Engineer: What is the target, and where on it does the binder sit? The binder is a nanobody, and both chains are numbered sequentially.

Target: MSVQRDLEILSITINDLDELHRSYMPFIINGGLFLPTKSTYPLNYELFILLRLIDHPERLSINGKVIWITPGNSENYRVQGVGIQFYNDTNSTIKFKIENLLSTHLNCMQATYTM

Starting binder: EVQLQASGGGLVQAGGSLRLSCAASGRITSDNIMAWFRQAPGKEREFVTAIYLGLGVTSYTDSVKGRFTISRDNAKNTVYLEMNSLKPEDTAVYYCATSSGDITLSVRERGVYEYWGQGTQVTVSS

Predicted complex (target, then binder):
């Protein structure tokens, strides 16, 4: 049997700019998103992401890799979840789309899920 | 607005094969995710596999990898589950499900799916 690449698929929907800003991880090569979740994933776990952004009626698709974990009993009341680095995004198309959306967010100085 | 009809179940001996079909009617597009779940007696409904219709990307639960294959025929709005090397532990009612909604969850989670079929029984005898 020929086996297709088998990745866990995450459907991610971000409905507004404040949530996009809180989720976005700009310091990661190719960018990344923090997903609030109680599901556990190890570091370097690979995922396929179906991403719906506020200005896109159709899902965007991209590969992701877990590079950040916030545990459920975080000392600073941080939201439990995982940070996912984008990869296989030729020409940083997803990073560019997110940063373009966020350019209209006045200060980007508000706290995020990952600081 | 979406109706799902699962079929192809039956009784089969361990080591055998079955092919399940899930035909969808109503609003199905390439944006939909289609999945199979199963429920054994006394157990919670559990994820088996999913496919994103737009790109054909698939995900499988560990216990079926290498034995089960999900596939699609977008022209017929139908997905298939080819089940090989069946084990008694695969005995369950198999349900198909679909979503195009905005819920942010892994496709393994039941809460992703808006519409569910009636299910088809698979029984694997030892």
């Amino acid at each position: 049997m020929s086996v297709q690449r088998d990745l866990e698929i995450l459907s991610i929907t971000i409905n507004d700019l404040d949530e996009l800003h809180r989720s976005y991880m700009p310091f990661i090569i190719n960018g990344g998103l923090f997903l609030p979740t109680k599901s556990t994933y190890p570091l370097n776990y690979e995922l396929f992401i179906l991403l719906r952004l506020i200005d896109h009626p159709e899902r965007l698709s991209i590969n992701g890799k877990v590079i950040w974990i916030t545990p459920g009993n975080s000392e600073n009341y941080r939201v439990q979840g995982v940070g996912i680095q984008f990869y296989n995004d030729t020409n940083s198309t997803i990073k560019f789309k997110i940063e373009n959306l966020l350019s209209t967010h006045l200060n980007c100085m508000q706290a995020t899920y990952t600081m | 607005e979406v109706q799902l009809q699962a079929s192809g179940g039956g009784l089969v001996q361990a080591g055998g094969s079955l092919r399940l079909s899930c035909a969808a009617s109503g609003r199905i597009t390439s944006d939909n995710i289609m999945a199979w779940f199963r429920q054994a007696p006394g157990k919670e409904r559990e994820f088996v596999t999913a496919i994103y219709l737009g790109l054909g990307v698939t995900s499988y639960t560990d216990s079926v990898k290498g034995r089960f294959t999900i596939s699609r025929d977008n022209a017929k709005n139908t997905v298939y589950l080819e089940m090989n090397s069946l084990k008694p532990e695969d005995t369950a009612v198999y349900y198909c499900a679909t979503s195009s909604g905005d819920i942010t969850l892994s496709v393994r989670e039941r809460g992703v799916y808006e519409y569910w079929g009636q299910g088809t029984q698979v029984t694997v005898s030892s």

Analyst: The target is the pilus assembly protein PilZ from Methylococcales. The site covers its stretch from D6 to T13, which runs from a loop into a strand, along with strand residues F48, L50 and R52 and a loop carrying E58 and R59. All structures and outcomes here are predicted rather than measured, and real binding may differ.

Engineer: In the first round, does I33Q+S99N weaken or strengthen the binder's grip?

Analyst: It greatly weakens the predicted grip. The binder's I33, in CDR1, rests against target L50 and R59, while S99 in CDR3 only grazes R59. The variant has no reliable pose. Losing hydrophobic contact is a plausible cause, but the two replacements cannot be separated.

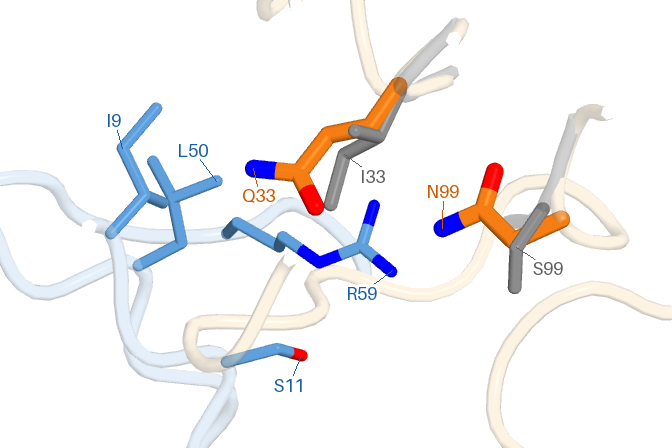
I33Q+S99N overlaid on the earlier pose near target I9, S11, L50 and R59, with old side chains gray, new ones orange and target residues blue. The close-ups each come from a single predicted structure, whose polar contacts are dashed; the description keeps to bonds found in a majority of the models.

Engineer: Is binding preserved in the D31N+L105I variant?

Analyst: No, predicted binding falls sharply. The binder's D31, in CDR1, forms salt bridges with target R52 and R59, and L105 in CDR3 pairs backbone to backbone with target S11. Asparagine removes the charge and isoleucine adds a branch beside the backbone. Either could explain why no dependable pose emerges.

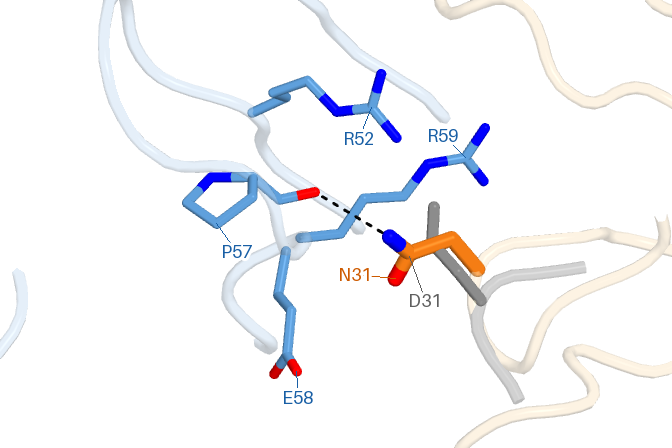
D31N beside target R52, E58 and R59.

Engineer: How would I33R change engagement with the target?

Analyst: It is expected to weaken engagement greatly, leaving the pose uncertain. Arginine puts a positive charge where isoleucine meets the target's hydrophobic L50 and positive R59. Taken with the glutamine variant, this suggests the position needs a nonpolar side chain.

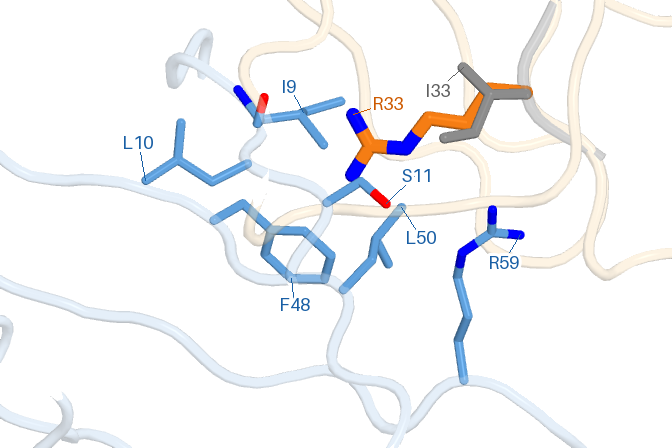
I33R overlaid on the earlier pose near target I9, L50 and R59.

Engineer: Is binding preserved, improved or reduced following D102E?

Analyst: Reduced, in the prediction. The binder's D102, in CDR3, lies against target T13 and forms a salt bridge with R52. Glutamate keeps the charge yet yields no trustworthy pose, so its extra length may be the problem.

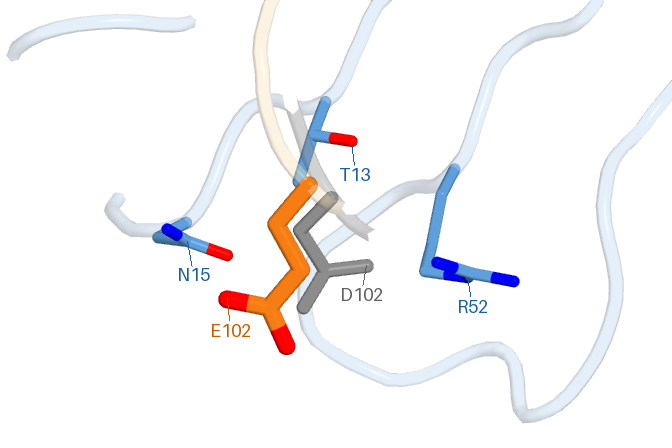
D102E beside target T13 and R52.

Engineer: Imagine a binder that differs from the running best, still the starting design, only by R108Y. How would its affinity compare?

Analyst: Its predicted affinity is higher, so it becomes the running best. Both side chains at this CDR3 position lie against target E8. The binder's I103 gains a backbone hydrogen bond to target S11, while its S100 loses one to R52. That exchange does not clearly explain the gain.

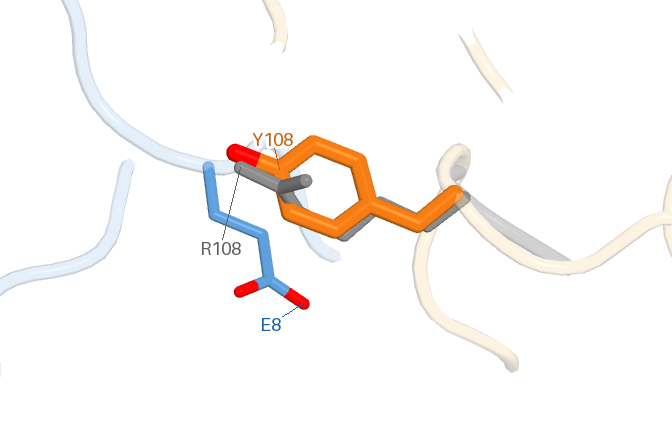
R108Y beside target E8.

Engineer: Does V107I weaken or strengthen the grip?

Analyst: It weakens the modelled grip severely. The binder's V107, in CDR3, pairs its backbone with target I9 and nestles against that side chain. Isoleucine is only one carbon larger, yet no reliable pose remains, which suggests a very tight fit.

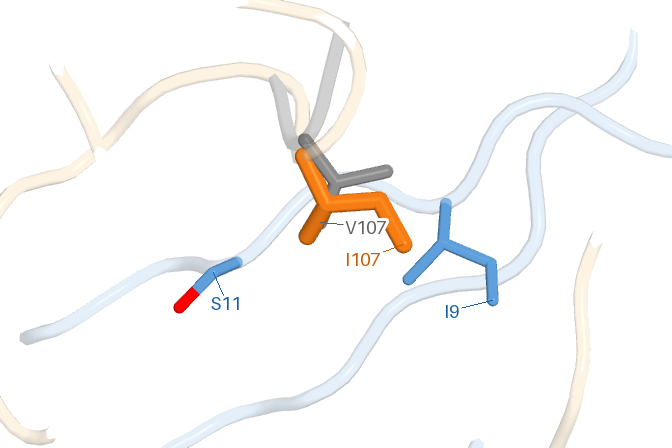
V107I beside target I9 and S11.

Engineer: Is binding preserved in the G54R variant?

Analyst: Preserved and improved, by prediction, and R54 is carried forward. The glycine in CDR2 makes no lasting contact, whereas arginine forms a salt bridge with target E58 and a hydrogen bond to the backbone of R59. Other contacts shift too, but reaching an unused negative charge probably supplies the benefit.

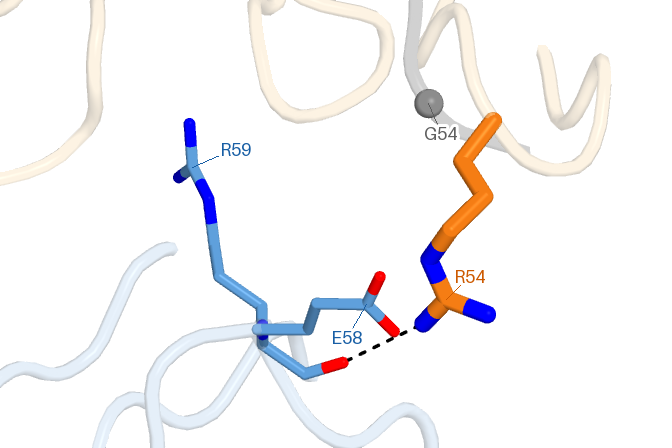
G54R beside target E58 and R59.

Engineer: How would L105V change engagement?

Analyst: It weakens predicted engagement, although the backbone pairing with target S11 survives and the binder's Y52 regains contact with target R59. The contacts offer no explanation. Valine, like the isoleucine tried earlier, branches right beside the backbone, a shape that may fit poorly here.

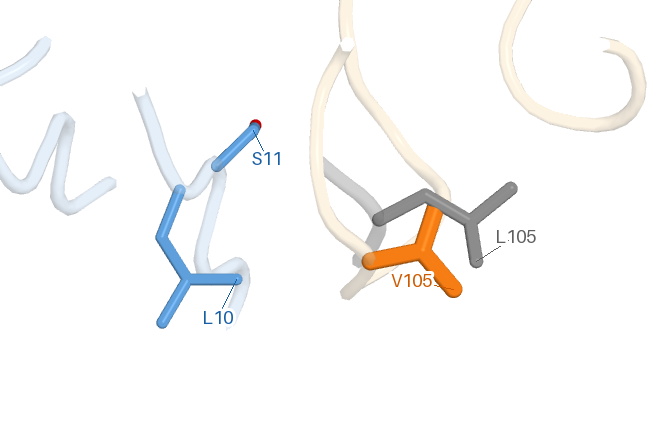
L105V beside target L10 and S11.

Engineer: Is binding preserved, improved or reduced following T58S?

Analyst: Preserved, as modelled, and the running best stays. The binder's T58, in CDR2, has a backbone hydrogen bond to target Q4, while serine merely brushes D6, L7 and I9. Gains and losses elsewhere seem to balance, and the Q4 bond appears dispensable.

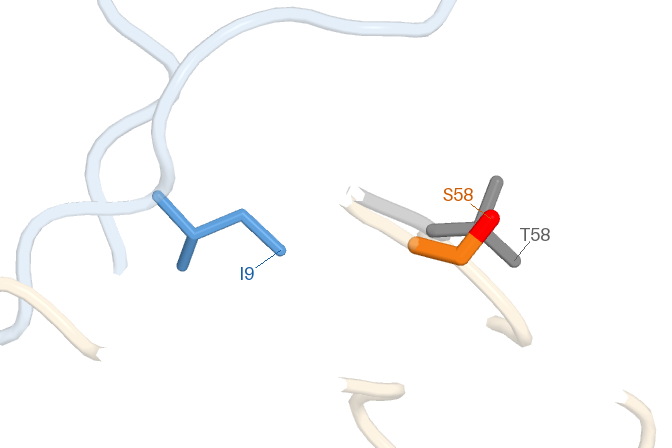
T58S beside target I9.

Engineer: Suppose only I103V+L105M separates a variant from the running best. How would its affinity compare?

Analyst: Predicted affinity is higher, and both CDR3 replacements are kept. The binder's I103 at this point only skims target S11 and T13, whereas V103 makes a backbone hydrogen bond to S11. M105 retains leucine's backbone pairing with S11. The loop may sit better along the target strand, but neither replacement can be credited alone.

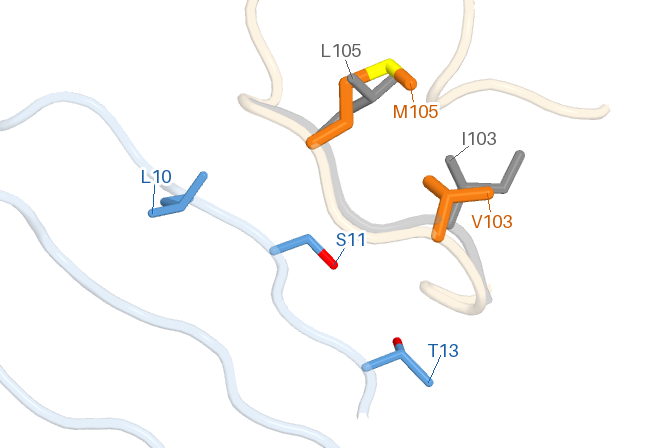
I103V+L105M beside target L10, S11 and T13.

Engineer: Does Y108R weaken or strengthen the grip?

Analyst: Neither, the predicted grip is essentially unchanged, and Y108 stays. The restored arginine lies against target E8 just as tyrosine does, with small packing shifts elsewhere. Tyrosine's earlier advantage therefore seems to depend on the surrounding sequence.

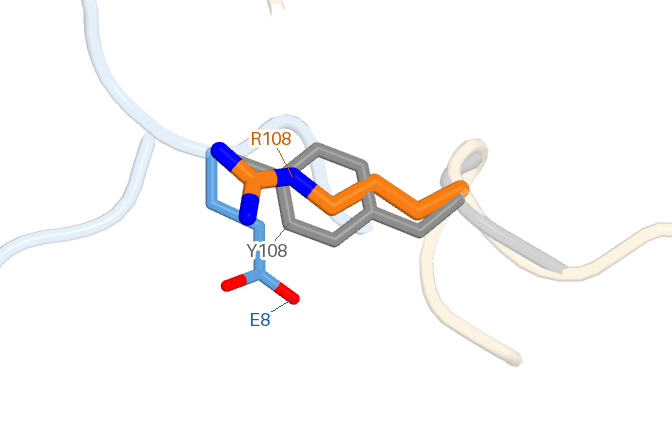
Y108R beside target E8.

Engineer: Is binding preserved in the D31N+D102Q variant?

Analyst: No, computed binding drops steeply, with no credible pose. The binder's D31 pairs with target R52 and R59, and its D102 with R52. Neutral amides cannot form those salt bridges, and glutamine also lengthens position 102 as glutamate does. Both variants containing D31N fare badly, but neither isolates it.

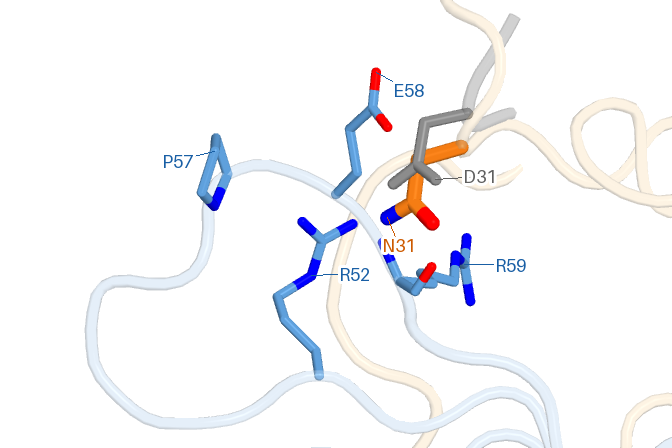
D31N overlaid on the earlier pose near target R52, E58 and R59.

Engineer: How would M105F change engagement?

Analyst: It leaves expected engagement about the same, so M105 stays. Phenylalanine keeps the backbone pairing and also leans on target S11, while the binder's V103 loses its hydrogen bond there and I33 loses contact with target L50. Bulk seems tolerated when the side chain does not branch beside the backbone.

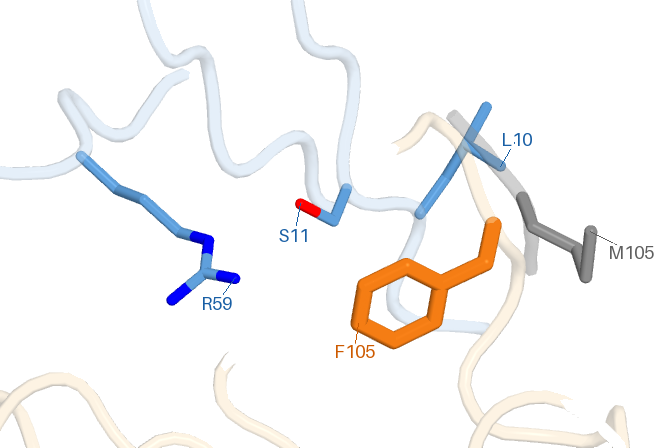
M105F beside target L10, S11 and R59.

Engineer: Is binding preserved, improved or reduced following G101Y?

Analyst: Reduced, according to the prediction. The binder's G101, in CDR3, sits at the edge of contact with target R52 and R59. Tyrosine gains a backbone hydrogen bond to R59, but neighboring S100 loses its bond to R52. The loop may need glycine's flexibility or small size.

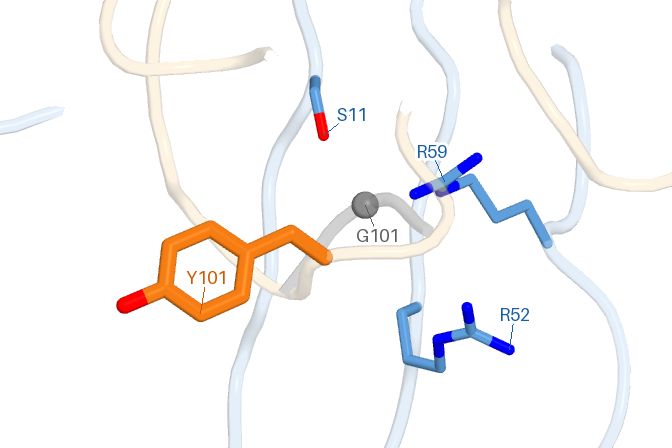
G101Y beside target S11, R52 and R59.

Engineer: Imagine the running best altered only by V112Y. How would its affinity compare?

Analyst: It is predicted to be higher, making this the new running best. Valine at this CDR3 position has no steady contact. Tyrosine rests against target S11 and hydrogen bonds to R59, and the binder's I33 gains contact with target I9. A long ring tipped with a hydroxyl seems well suited to spanning this gap.

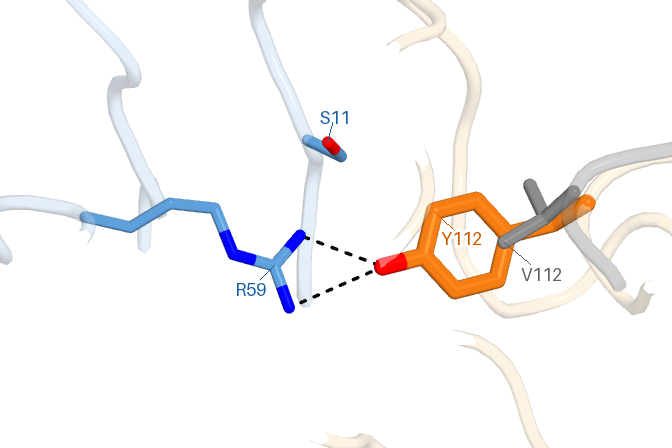
V112Y beside target S11 and R59.

Engineer: Does V57W+V107Y weaken or strengthen the grip?

Analyst: It weakens the predicted grip drastically, and no convincing pose remains. The binder's V57, in CDR2, sits against target F48, and its V107 against I9. Large rings probably crowd these spots. Since even isoleucine is poorly tolerated at 107, tyrosine could account for the loss, leaving tryptophan's effect unknown.

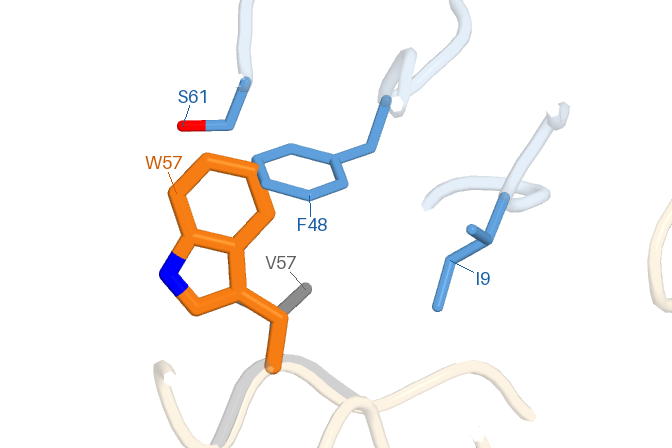
V57W overlaid on the earlier pose near target I9, F48 and S61.

Engineer: Is binding preserved in the S59D variant?

Analyst: No, predicted binding is reduced. The binder's S59, in CDR2, hydrogen bonds to the backbone of target L7 and touches I9. Aspartate keeps the I9 contact but loses the bond and brings its negative charge close to target D6, which likely repels it.

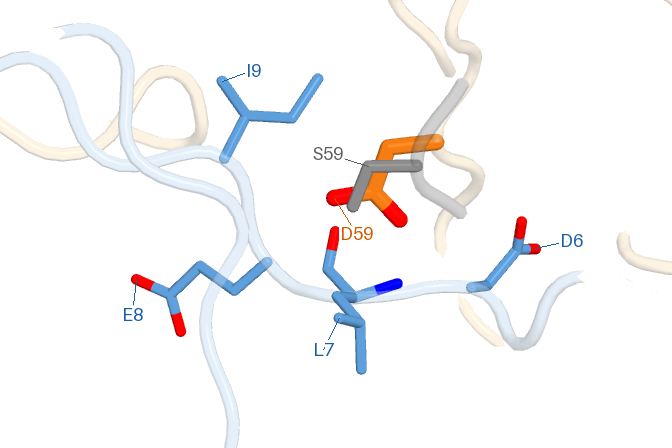
S59D beside target D6, L7, E8 and I9.

Engineer: How would D102S change engagement?

Analyst: It leaves predicted engagement roughly unchanged, and D102 stays. Serine gives up the salt bridge with target R52 and makes only faint contact with T13. The charge thus looks optional, so the trouble with glutamate, and perhaps glutamine, is more likely length. This also casts more suspicion on D31N in the variant they share with D102Q's partner replacement.

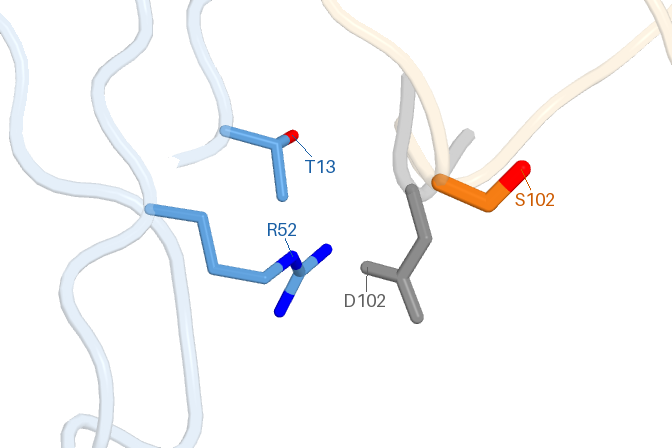
D102S beside target T13 and R52.

Engineer: Which design is best overall?

Analyst: The one carrying G54R+I103V+L105M+R108Y+V112Y. It is predicted to bind far better than the starting design, and its interface is modelled with confidence.

Final binder: EVQLQASGGGLVQAGGSLRLSCAASGRITSDNIMAWFRQAPGKEREFVTAIYLRLGVTSYTDSVKGRFTISRDNAKNTVYLEMNSLKPEDTAVYYCATSSGDVTMSVYERGYYEYWGQGTQVTVSS

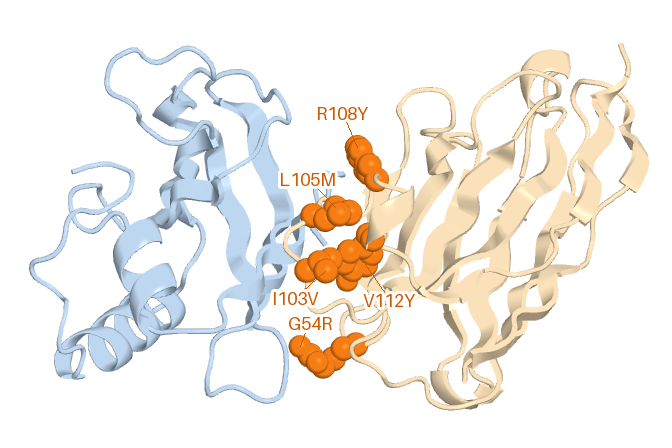
The whole final complex, with the target pale blue, the binder pale orange and side chains that differ from the start as orange spheres.

Engineer: What does this target want from a binder?

Analyst: The predictions favor a CDR3 that runs along the target's strand, with backbone hydrogen bonds from binder positions 103 and 105 to S11 and from 107 to I9. Position 107 does best with valine, while 105 accepts leucine, methionine or phenylalanine. On the nonpolar patch, they favor the binder's I33 against target I9 and L50, with V57 retained against F48.

Around that core, they favor complementary polar groups: binder R54 for target E58, Y112 reaching target S11 and R59, and probably D31 for target R52 and R59, though its role is never tested alone. Binder position 59 suits a small, neutral hydrogen bond donor, and 102 a short side chain, charged or not. Positions 58 and 108 look more forgiving.

The predictions argue against a positive or probably any polar side chain at binder position 33, a negative charge near target D6, added bulk at binder 101 or 107, extra length at 102, and branching beside the backbone at 105.